Researcher: The target is an HxlR family transcriptional regulator, possibly just one domain of it. The site is a patch of helices and adjoining loops, and the binder is a nanobody, numbered sequentially along its chain.

Target sequence: MAVGIQAEGHPGGARRDGFHSDCPGRVLFRHVANRWGVLILTALRHGPLRFAALRDGVDGISEKMLSRNLRDLVRDGLVHREVEPTTPPGVTYSLTPLGEQLAARVHGLLTWVGDHTPDVLAARRRHDEARP

Starting nanobody: QVQLQESGGGLVQAGGSLRLSCAASGSISSILFTGWYRQAPGKEREQVAGIASDGATYYADSVKGRFTISRDNDTVYLQMNSLKPEDTAVYYCAAFARDRGSPFGFAEYWGQGTQVTVSS

The predicted pose of the binder on its target:
């Protein structure tokens, strides 16, 4: 599997410009790099959560959007869905081993953003002050 | 802001038991998940066990059947039974919480750690 390395036969496109819009890697990227995918993966980094805990933890997500995103992530093999034998039945979501690898990388990105936001803001101020 | 205070560490003989406590204060209603982590000298920190706000639990394979995590109000407990020398480590409590002030909506809070030493 080649992710983000080469674009196949694209007329006029640069060879290092990323995924094709219709390749499986691009579809996966949309599932995991959207606002909700990032937040769901981040929320599950520390252990399993039931649907209601995820809904409450991901600020602003509707039940429909949460359900849709979880379905995609489960189908992708990144999230595991387990039905608990309780009354009523409880459903718990957790990261698969593959999902854990991805969530760690997402966490690294978010950590970098948090650590470097002041530097970025300083650079923005310098740029804005230097404008004619 | 969430503050965490661990207690209950100490020295115990192999086969013995200890109970760690993690008392949380501050904005505790925002906590989604509280976990116990451990770090032995020269090793990476590893997750041992955790409990979600709705009661769902997690255990590392190395401690399943020996350790039990539970919560009573603001305090999370780790009951550690059948302790082995390889369980020797500094144990940390950590809370993963919703934080509306963060651009990502979450924050992690860590305790100072408590030493657990298991002698043979």
């Amino acid at each position: 599997m080649a992710v983000g390395i080469q674009a196949e036969g694209h007329p006029g496109g640069a060879r290092r410009d990323g995924f094709h819009s219709d390749c499986p890697g691009r579809v996966l990227f949309r599932h995991v790099a959207n606002r909700w995918g990032v937040l769901i993966l981040t929320a599950l980094r520390h252990g399993p959560l039931r649907f209601a805990a995820l809904r409450d933890g991901v600020d602003g997500i509707s039940e429909k959007m949460l359900s849709r995103n979880l379905r995609d992530l489960v189908r992708d093999g990144l999230v595991h869905r387990e039905v608990e034998p309780t009354t009523p039945p409880g459903v718990t979501y957790s990261l698969t081993p593959l999902g854990e690898q991805l969530a760690a990388r997402v966490h690294g990105l978010l950590t970098w953003v948090g650590d470097h936001t002041p530097d970025v803001l300083a650079a923005r101020r310098r740029h804005d002050e230097a404008r004619p | 802001q969430v503050q965490l205070q661990e207690s209950g560490g100490g020295l115990v003989q192999a086969g013995g038991s200890l109970r760690l406590s993690c008392a949380a204060s501050g904005s505790i209603s925002s906590i989604l998940f509280t976990g116990w982590y451990r770090q032995a000298p020269g090793k990476e920190r590893e997750q041992v066990a955790g409990i979600a706000s709705d009661g769902a639990t997690y255990y590392a394979d190395s401690v399943k059947g020996r350790f039990t995590i539970s919560r009573d109000n603001d305090t999370v407990y780790l009951q550690m039974n059948s302790l082995k020398p390889e369980d020797t480590a500094v144990y940390y409590c950590a809370a993963f919480a919703r934080d509306r002030g963060s651009p990502f909506g979450f924050a992690e809070y860590w305790g100072q750690g408590t030493q657990v030493t298991v002698s043979s």

Modeller: All structures and binding outcomes here are computed from models of the complex, not measured.

Researcher: Take binder edit D54→Y. In CDR2, D54 rests against target R50 and hydrogen-bonds to its backbone.

Modeller: The variant is a poorer predicted binder than the start. It has no reliable pose, so contacts cannot say why.

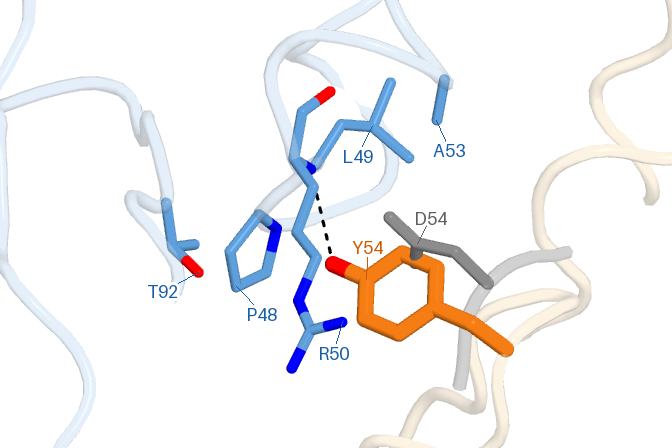
Binder edit D54→Y near target P48, L49 and R50, with the old side chain gray, the new one orange and target residues blue. Only one of the repeated predictions is pictured each time, with dashes for its possible hydrogen bonds; some don't hold up in repeat predictions, and the text doesn't count them.

Researcher: What about Y58→M + R98→N? Y58 in CDR2 touches target P48, and R98 in CDR3 hydrogen-bonds to the backbone of target D56.

Modeller: Predicted binding is about the same, so the start stays. M58 still covers P48, while N98 only grazes target D56 and G57. That hydrogen bond seems dispensable here.

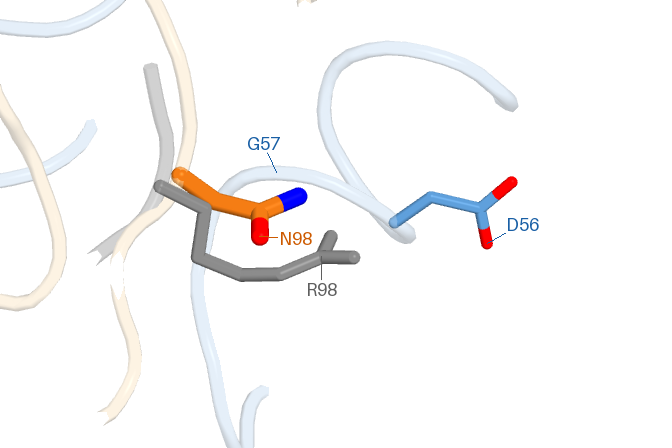
Binder edit R98→N beside target D56 and G57.

Researcher: And L32→M + F104→L? L32 in CDR1 lies against target G57, and F104 in CDR3 against target L110 and V113.

Modeller: This is a better predicted binder and becomes the best design so far. M32 keeps G57, L104 meets target L39 and L110, and binder D54 gains a backbone hydrogen bond to target R50. Leucine may fit that nonpolar patch more neatly, but either edit could be responsible.

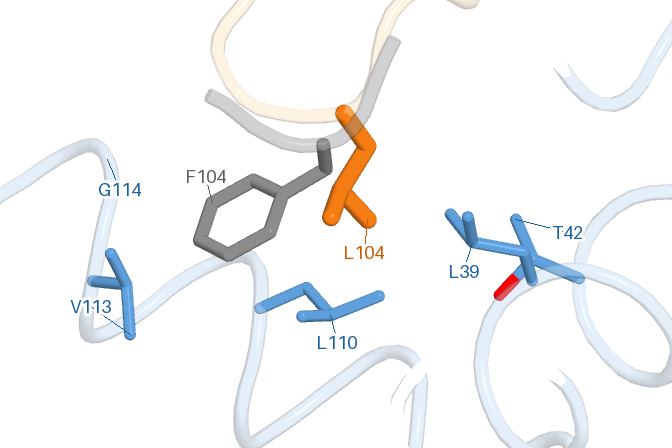
Binder edit F104→L among target L39, L110 and V113.

Researcher: From there, F33→M + L104→F + F106→L? F33 in CDR1 covers target H46, G47 and P48. L104 touches target L39 and L110, and F106 in CDR3 spans target L39, T42, A43, G57 and V58.

Modeller: It is a comparable predicted binder, and nothing carries forward. M33 trades P48 for target L49, F104 returns to L110 and V113, and L106 reaches only T42. Binder D54 also loses its hydrogen bonds to target R50. The contacts don't explain why these losses cost so little.

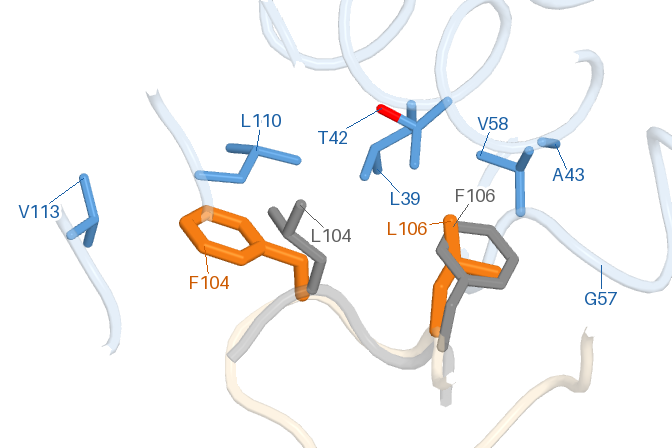
Binder edits F106→L and L104→F near target L39, T42 and L110.

Researcher: How about F33→W + F96→Y + R100→E? F33 covers target H46 to P48. In CDR3, F96 touches target T42, A43 and H46, and R100 forms a salt bridge with target D59.

Modeller: The result is a poorer predicted binder. W33 adds a hydrogen bond to H46's backbone, Y96 loses T42, and binder E100 has no lasting contact. Putting an acid near D59 is a plausible cause, though it isn't tested alone.

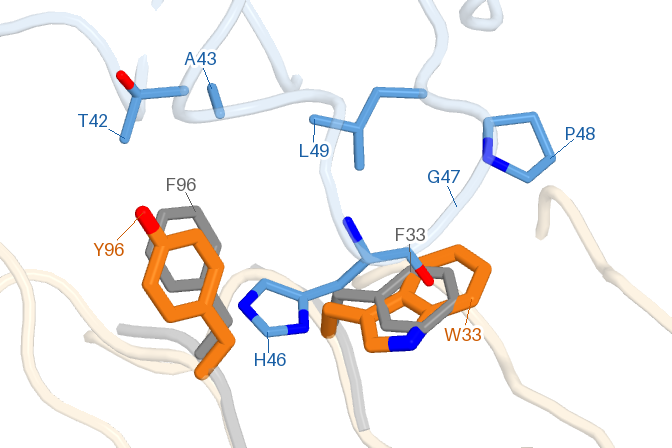
Binder edits F33→W and F96→Y around target A43, H46 and P48.

Researcher: Consider Y58→R + E108→W. Y58 touches target P48, while E108 in CDR3 forms a salt bridge with target R45 and hydrogen-bonds to target H46.

Modeller: Together they make a better predicted binder, now the best design so far. The pose shifts: R58 pairs with target E84, and W108 lies against target H46 and L49, hydrogen-bonding to the backbone of target A43. The new charge pair and buried ring may outweigh the lost salt bridge.

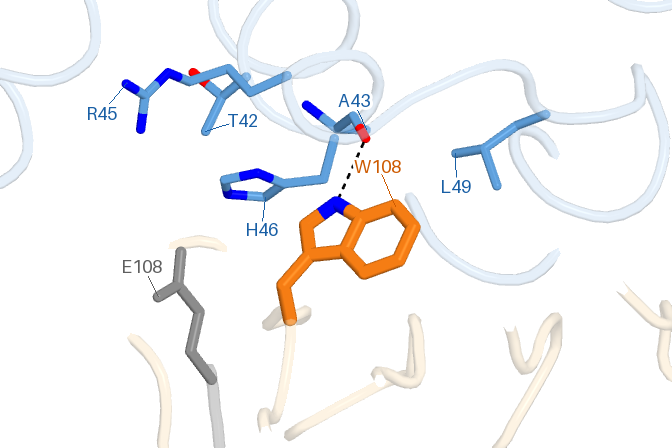
Binder edit E108→W near target A43, R45, H46 and L49.

Researcher: What of F96→H + W108→Q? F96 now touches target A43, L49, A53 and G57, and W108 meets target A43, H46 and L49.

Modeller: That gives a far poorer predicted binder, with no dependable pose. Perhaps this arrangement relies on nonpolar packing that the more polar replacements cannot supply.

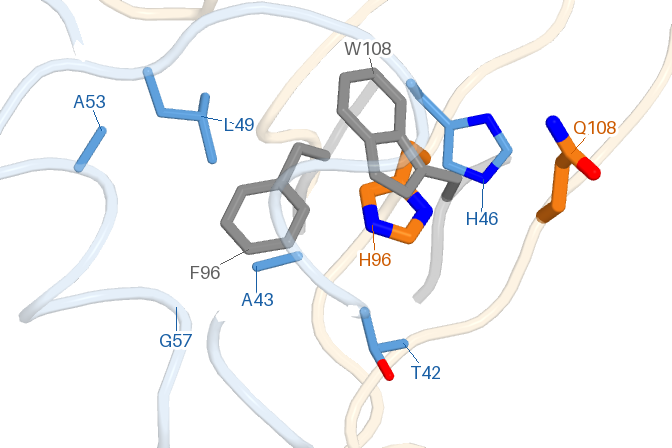
Binder edits F96→H and W108→Q near target A43, H46 and L49.

Researcher: And A52→G? Binder A52 in CDR2 only brushes target R50.

Modeller: It makes a better predicted binder and is carried forward. G52 has no steady contact, and binder F106 loses target G57, so contacts don't account for the gain. Glycine might let CDR2 settle more easily.

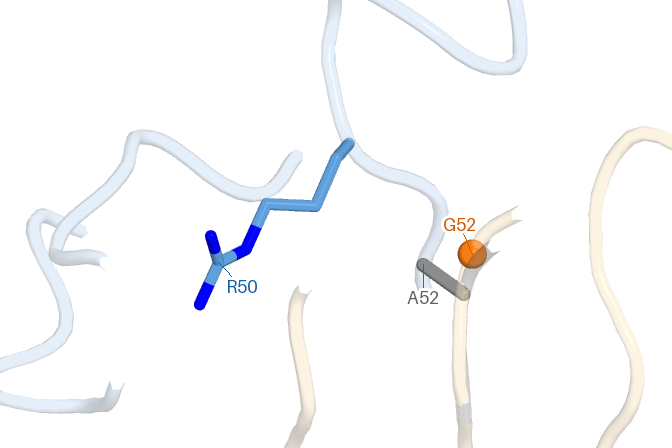
Binder edit A52→G near target R50.

Researcher: Then F96→Y + R98→G + L104→M? F96 touches target A43, L49 and G57. R98 engages target D56 and G57 and pairs with target D59, while L104 meets target L39, T42 and L110.

Modeller: A far poorer predicted binder results, with no convincing placement. Glycine removes the charge pair and may loosen CDR3, but the other edits could share the blame.

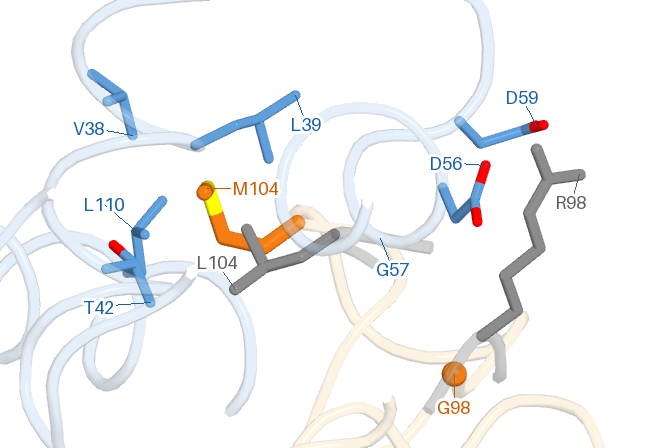
Binder edits L104→M and R98→G near target L39, D56, D59 and L110.

Researcher: What about D54→Y + F96→H + W108→Q? D54 now just grazes target A52. F96 touches target A43, L49 and G57, and W108 meets target A43, H46 and L49.

Modeller: This variant is a better predicted binder and takes over as the best design so far. In a shifted pose, Y54 spreads over target R50, A52, A53 and D56, hydrogen-bonding to D56 and, through its backbone, to R50. H96 hydrogen-bonds to the backbone of target T42 and A43, and Q108 to H46.

These edits fared badly earlier, D54→Y alone and the other two as a pair. They probably need one another, or the glycine at binder position 52, to reach a pose that satisfies their polar groups.

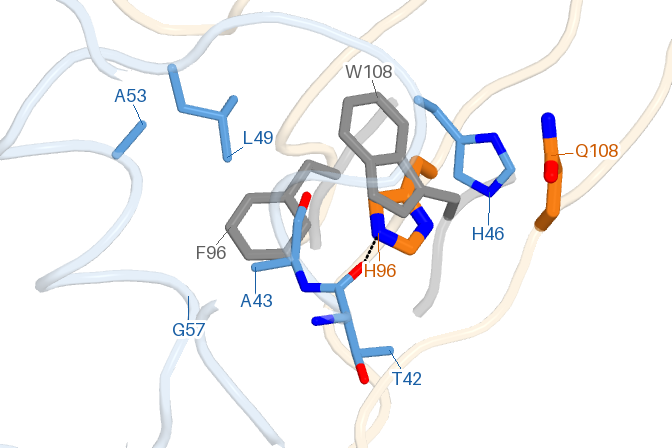
Binder edits F96→H and W108→Q near target T42, A43 and H46.

Researcher: On that design, F33→L + F106→Y? F33 covers target H46 to L49, and F106 lies against target L39, T42, A43 and G57.

Modeller: It is a much poorer predicted binder, and its pose is uncertain. Leucine may cover the loop less well, or tyrosine's hydroxyl may lack a partner in a largely nonpolar spot.

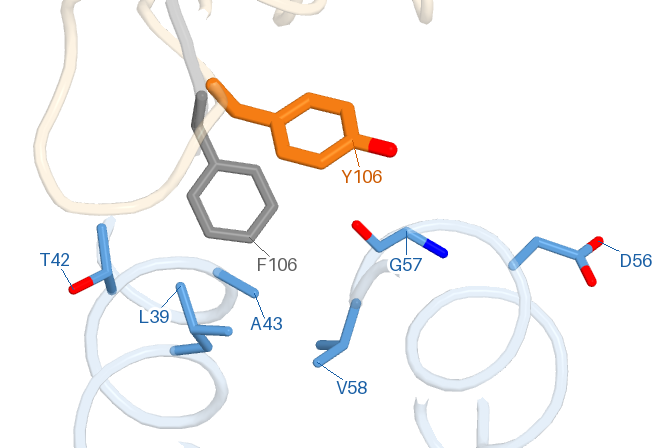
Binder edit F106→Y near target L39, T42 and A43, with the variant overlaid on the earlier design's pose.

Researcher: And S53→R + Y54→N? S53 in CDR2 skims target A53, while Y54 spans target R50, A52, A53 and D56.

Modeller: The pair yields a far poorer predicted binder. R53 gains a salt bridge with D56, and binder R58 one with target E100, but N54 keeps only R50. The added charge pairs apparently cannot replace tyrosine's broad coverage.

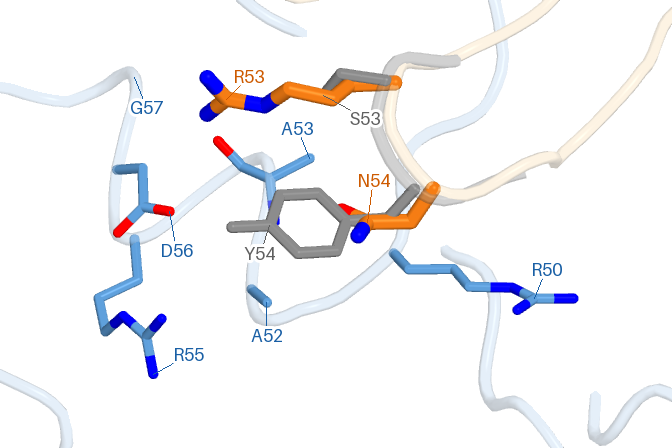
Binder edits Y54→N and S53→R near target R50, A53 and D56.

Researcher: How does F33→H + S53→T + L104→I fare? F33 covers target H46 to L49, S53 skims target A53, and L104 touches target L110.

Modeller: Predicted binding is essentially level, so the best design so far stands. H33 loses P48 and L49 but hydrogen-bonds to H46's backbone, T53 makes no steady contact, and I104 meets target H107 and L110. Gains and losses may cancel.

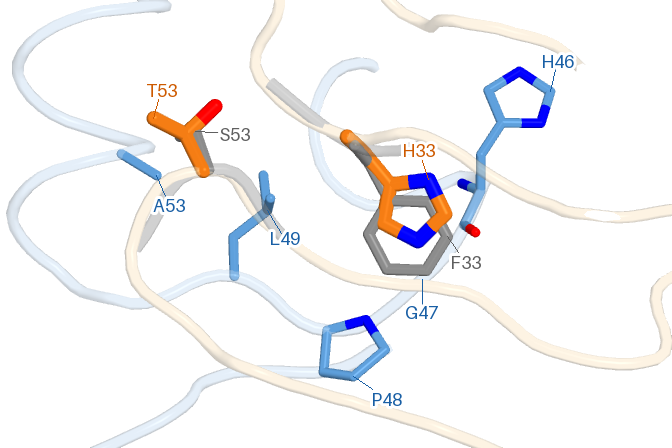
Binder edits F33→H and S53→T near target H46, G47 and A53.

Researcher: What about H96→N + R98→T? H96 hydrogen-bonds to the backbone of target T42 and A43 and touches target H46. R98 hydrogen-bonds to the backbone of target D56 and rests on target G57.

Modeller: This is a far poorer predicted binder, lacking a trustworthy pose. The shorter side chains may fall short of those backbone partners.

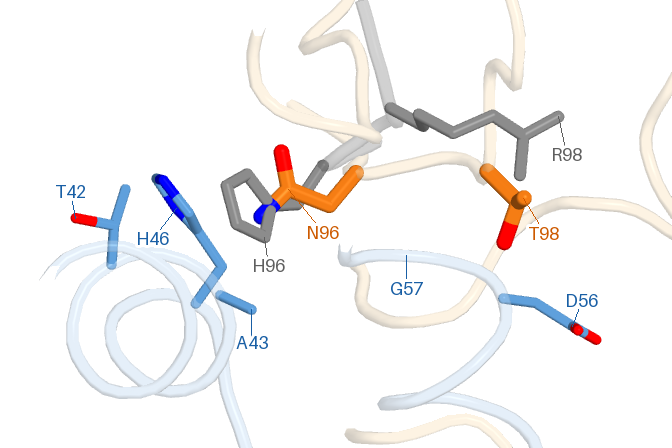
Binder edits H96→N and R98→T near target T42, A43 and D56.

Researcher: Take M32→Q + L104→T. M32 touches target L49 and G57, and L104 touches target L110.

Modeller: Here we get a much poorer predicted binder. The pose moves, with Q32 on target L49 and A53 and T104 on target T42 and A43. Binder F33 and framework Q47 both lose target H46. Polar replacements probably weaken the nonpolar contacts that hold the nanobody in place.

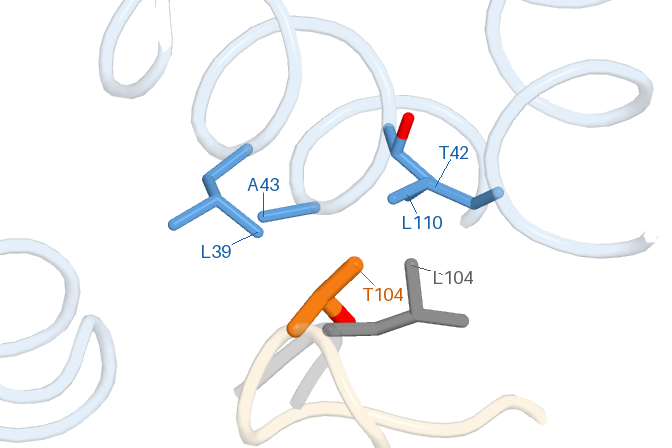
Binder edit L104→T near target T42, A43 and L110, with the old binder overlaid on the new pose.

Researcher: And Y54→D + A56→V? Y54 spans target R50, A52, A53 and D56, while A56 in CDR2 sits against target P48, L49 and T92.

Modeller: That variant is a poorer predicted binder. D54 keeps R50 and A53 but loses A52 and D56. V56 trades L49 for R50, and binder M32 and F33 lose L49 too. Both the missing ring and valine's bulk could contribute.

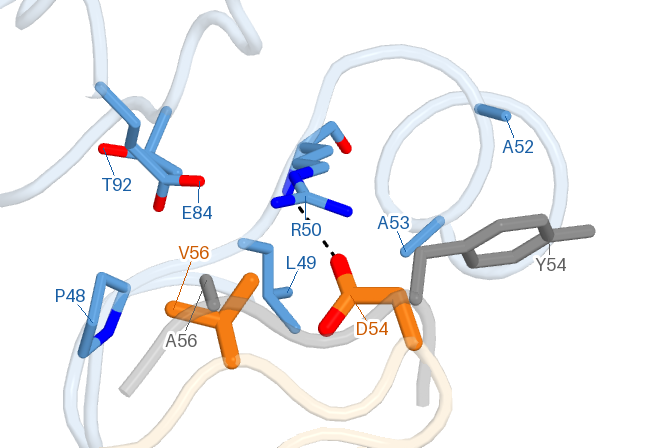
Binder edits Y54→D and A56→V near target P48, R50 and T92.

Researcher: What about Y54→F + A56→N, starting from those same contacts?

Modeller: It comes out a far poorer predicted binder, with no well-defined pose. Phenylalanine lacks the hydroxyl to bond with target D56, and asparagine may crowd target P48 and L49. The two effects can't be separated.

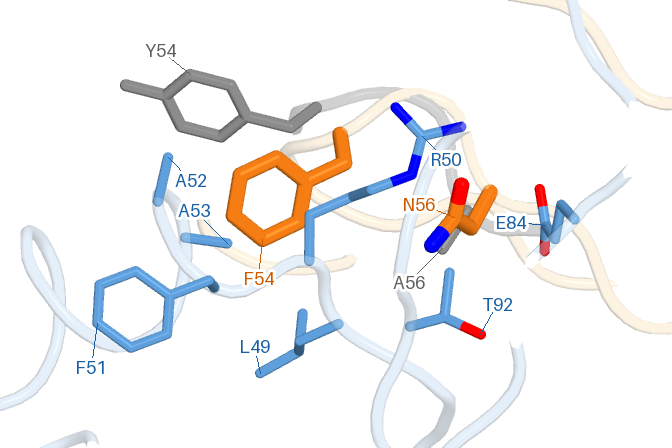
Binder edits Y54→F and A56→N near target L49, R50 and T92, with the variant overlaid on the earlier design's pose.

Researcher: Which design is best overall?

Modeller: The one carrying L32→M + A52→G + D54→Y + Y58→R + F96→H + F104→L + E108→Q. It is a far better predicted binder than the start, though its modelled interface is only moderately confident.

Final nanobody: QVQLQESGGGLVQAGGSLRLSCAASGSISSIMFTGWYRQAPGKEREQVAGIGSYGATRYADSVKGRFTISRDNDTVYLQMNSLKPEDTAVYYCAAHARDRGSPLGFAQYWGQGTQVTVSS

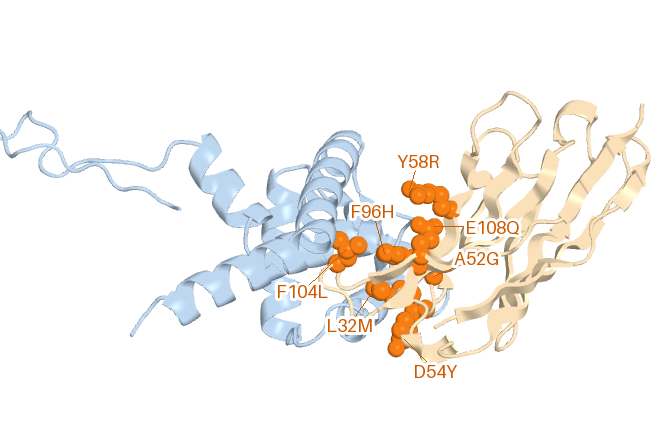
The final complex, with the target pale blue, the binder pale orange and side chains that differ from the start as orange spheres.

Researcher: So what does this target want from a binder?

Modeller: The predictions favor nonpolar coverage with well-placed hydrogen bonds. Binder M32, F33 and a small A56 cover the target's H46 to L49 loop, while L104 and F106 meet its helical patch of L39, T42, A43 and L110. Histidine at 33 and isoleucine at 104 appear tolerated.

Binder Y54 bridges target R50 and D56, H96 bonds to the backbone of target T42 and A43, and Q47, R58 and Q108 bond to target H46. Binder R98 and R100 suit the region around the target's acidic D56 and D59, and glycine is favored at binder position 52.

In this pose, the predictions argue against polar residues at binder positions 32 and 104, losing tyrosine at 54, enlarging 56, or shortening 96 and 98; an acid at 100 also looks unwise. These warnings come from combined edits, and an edit disfavored in one design can be favored in another.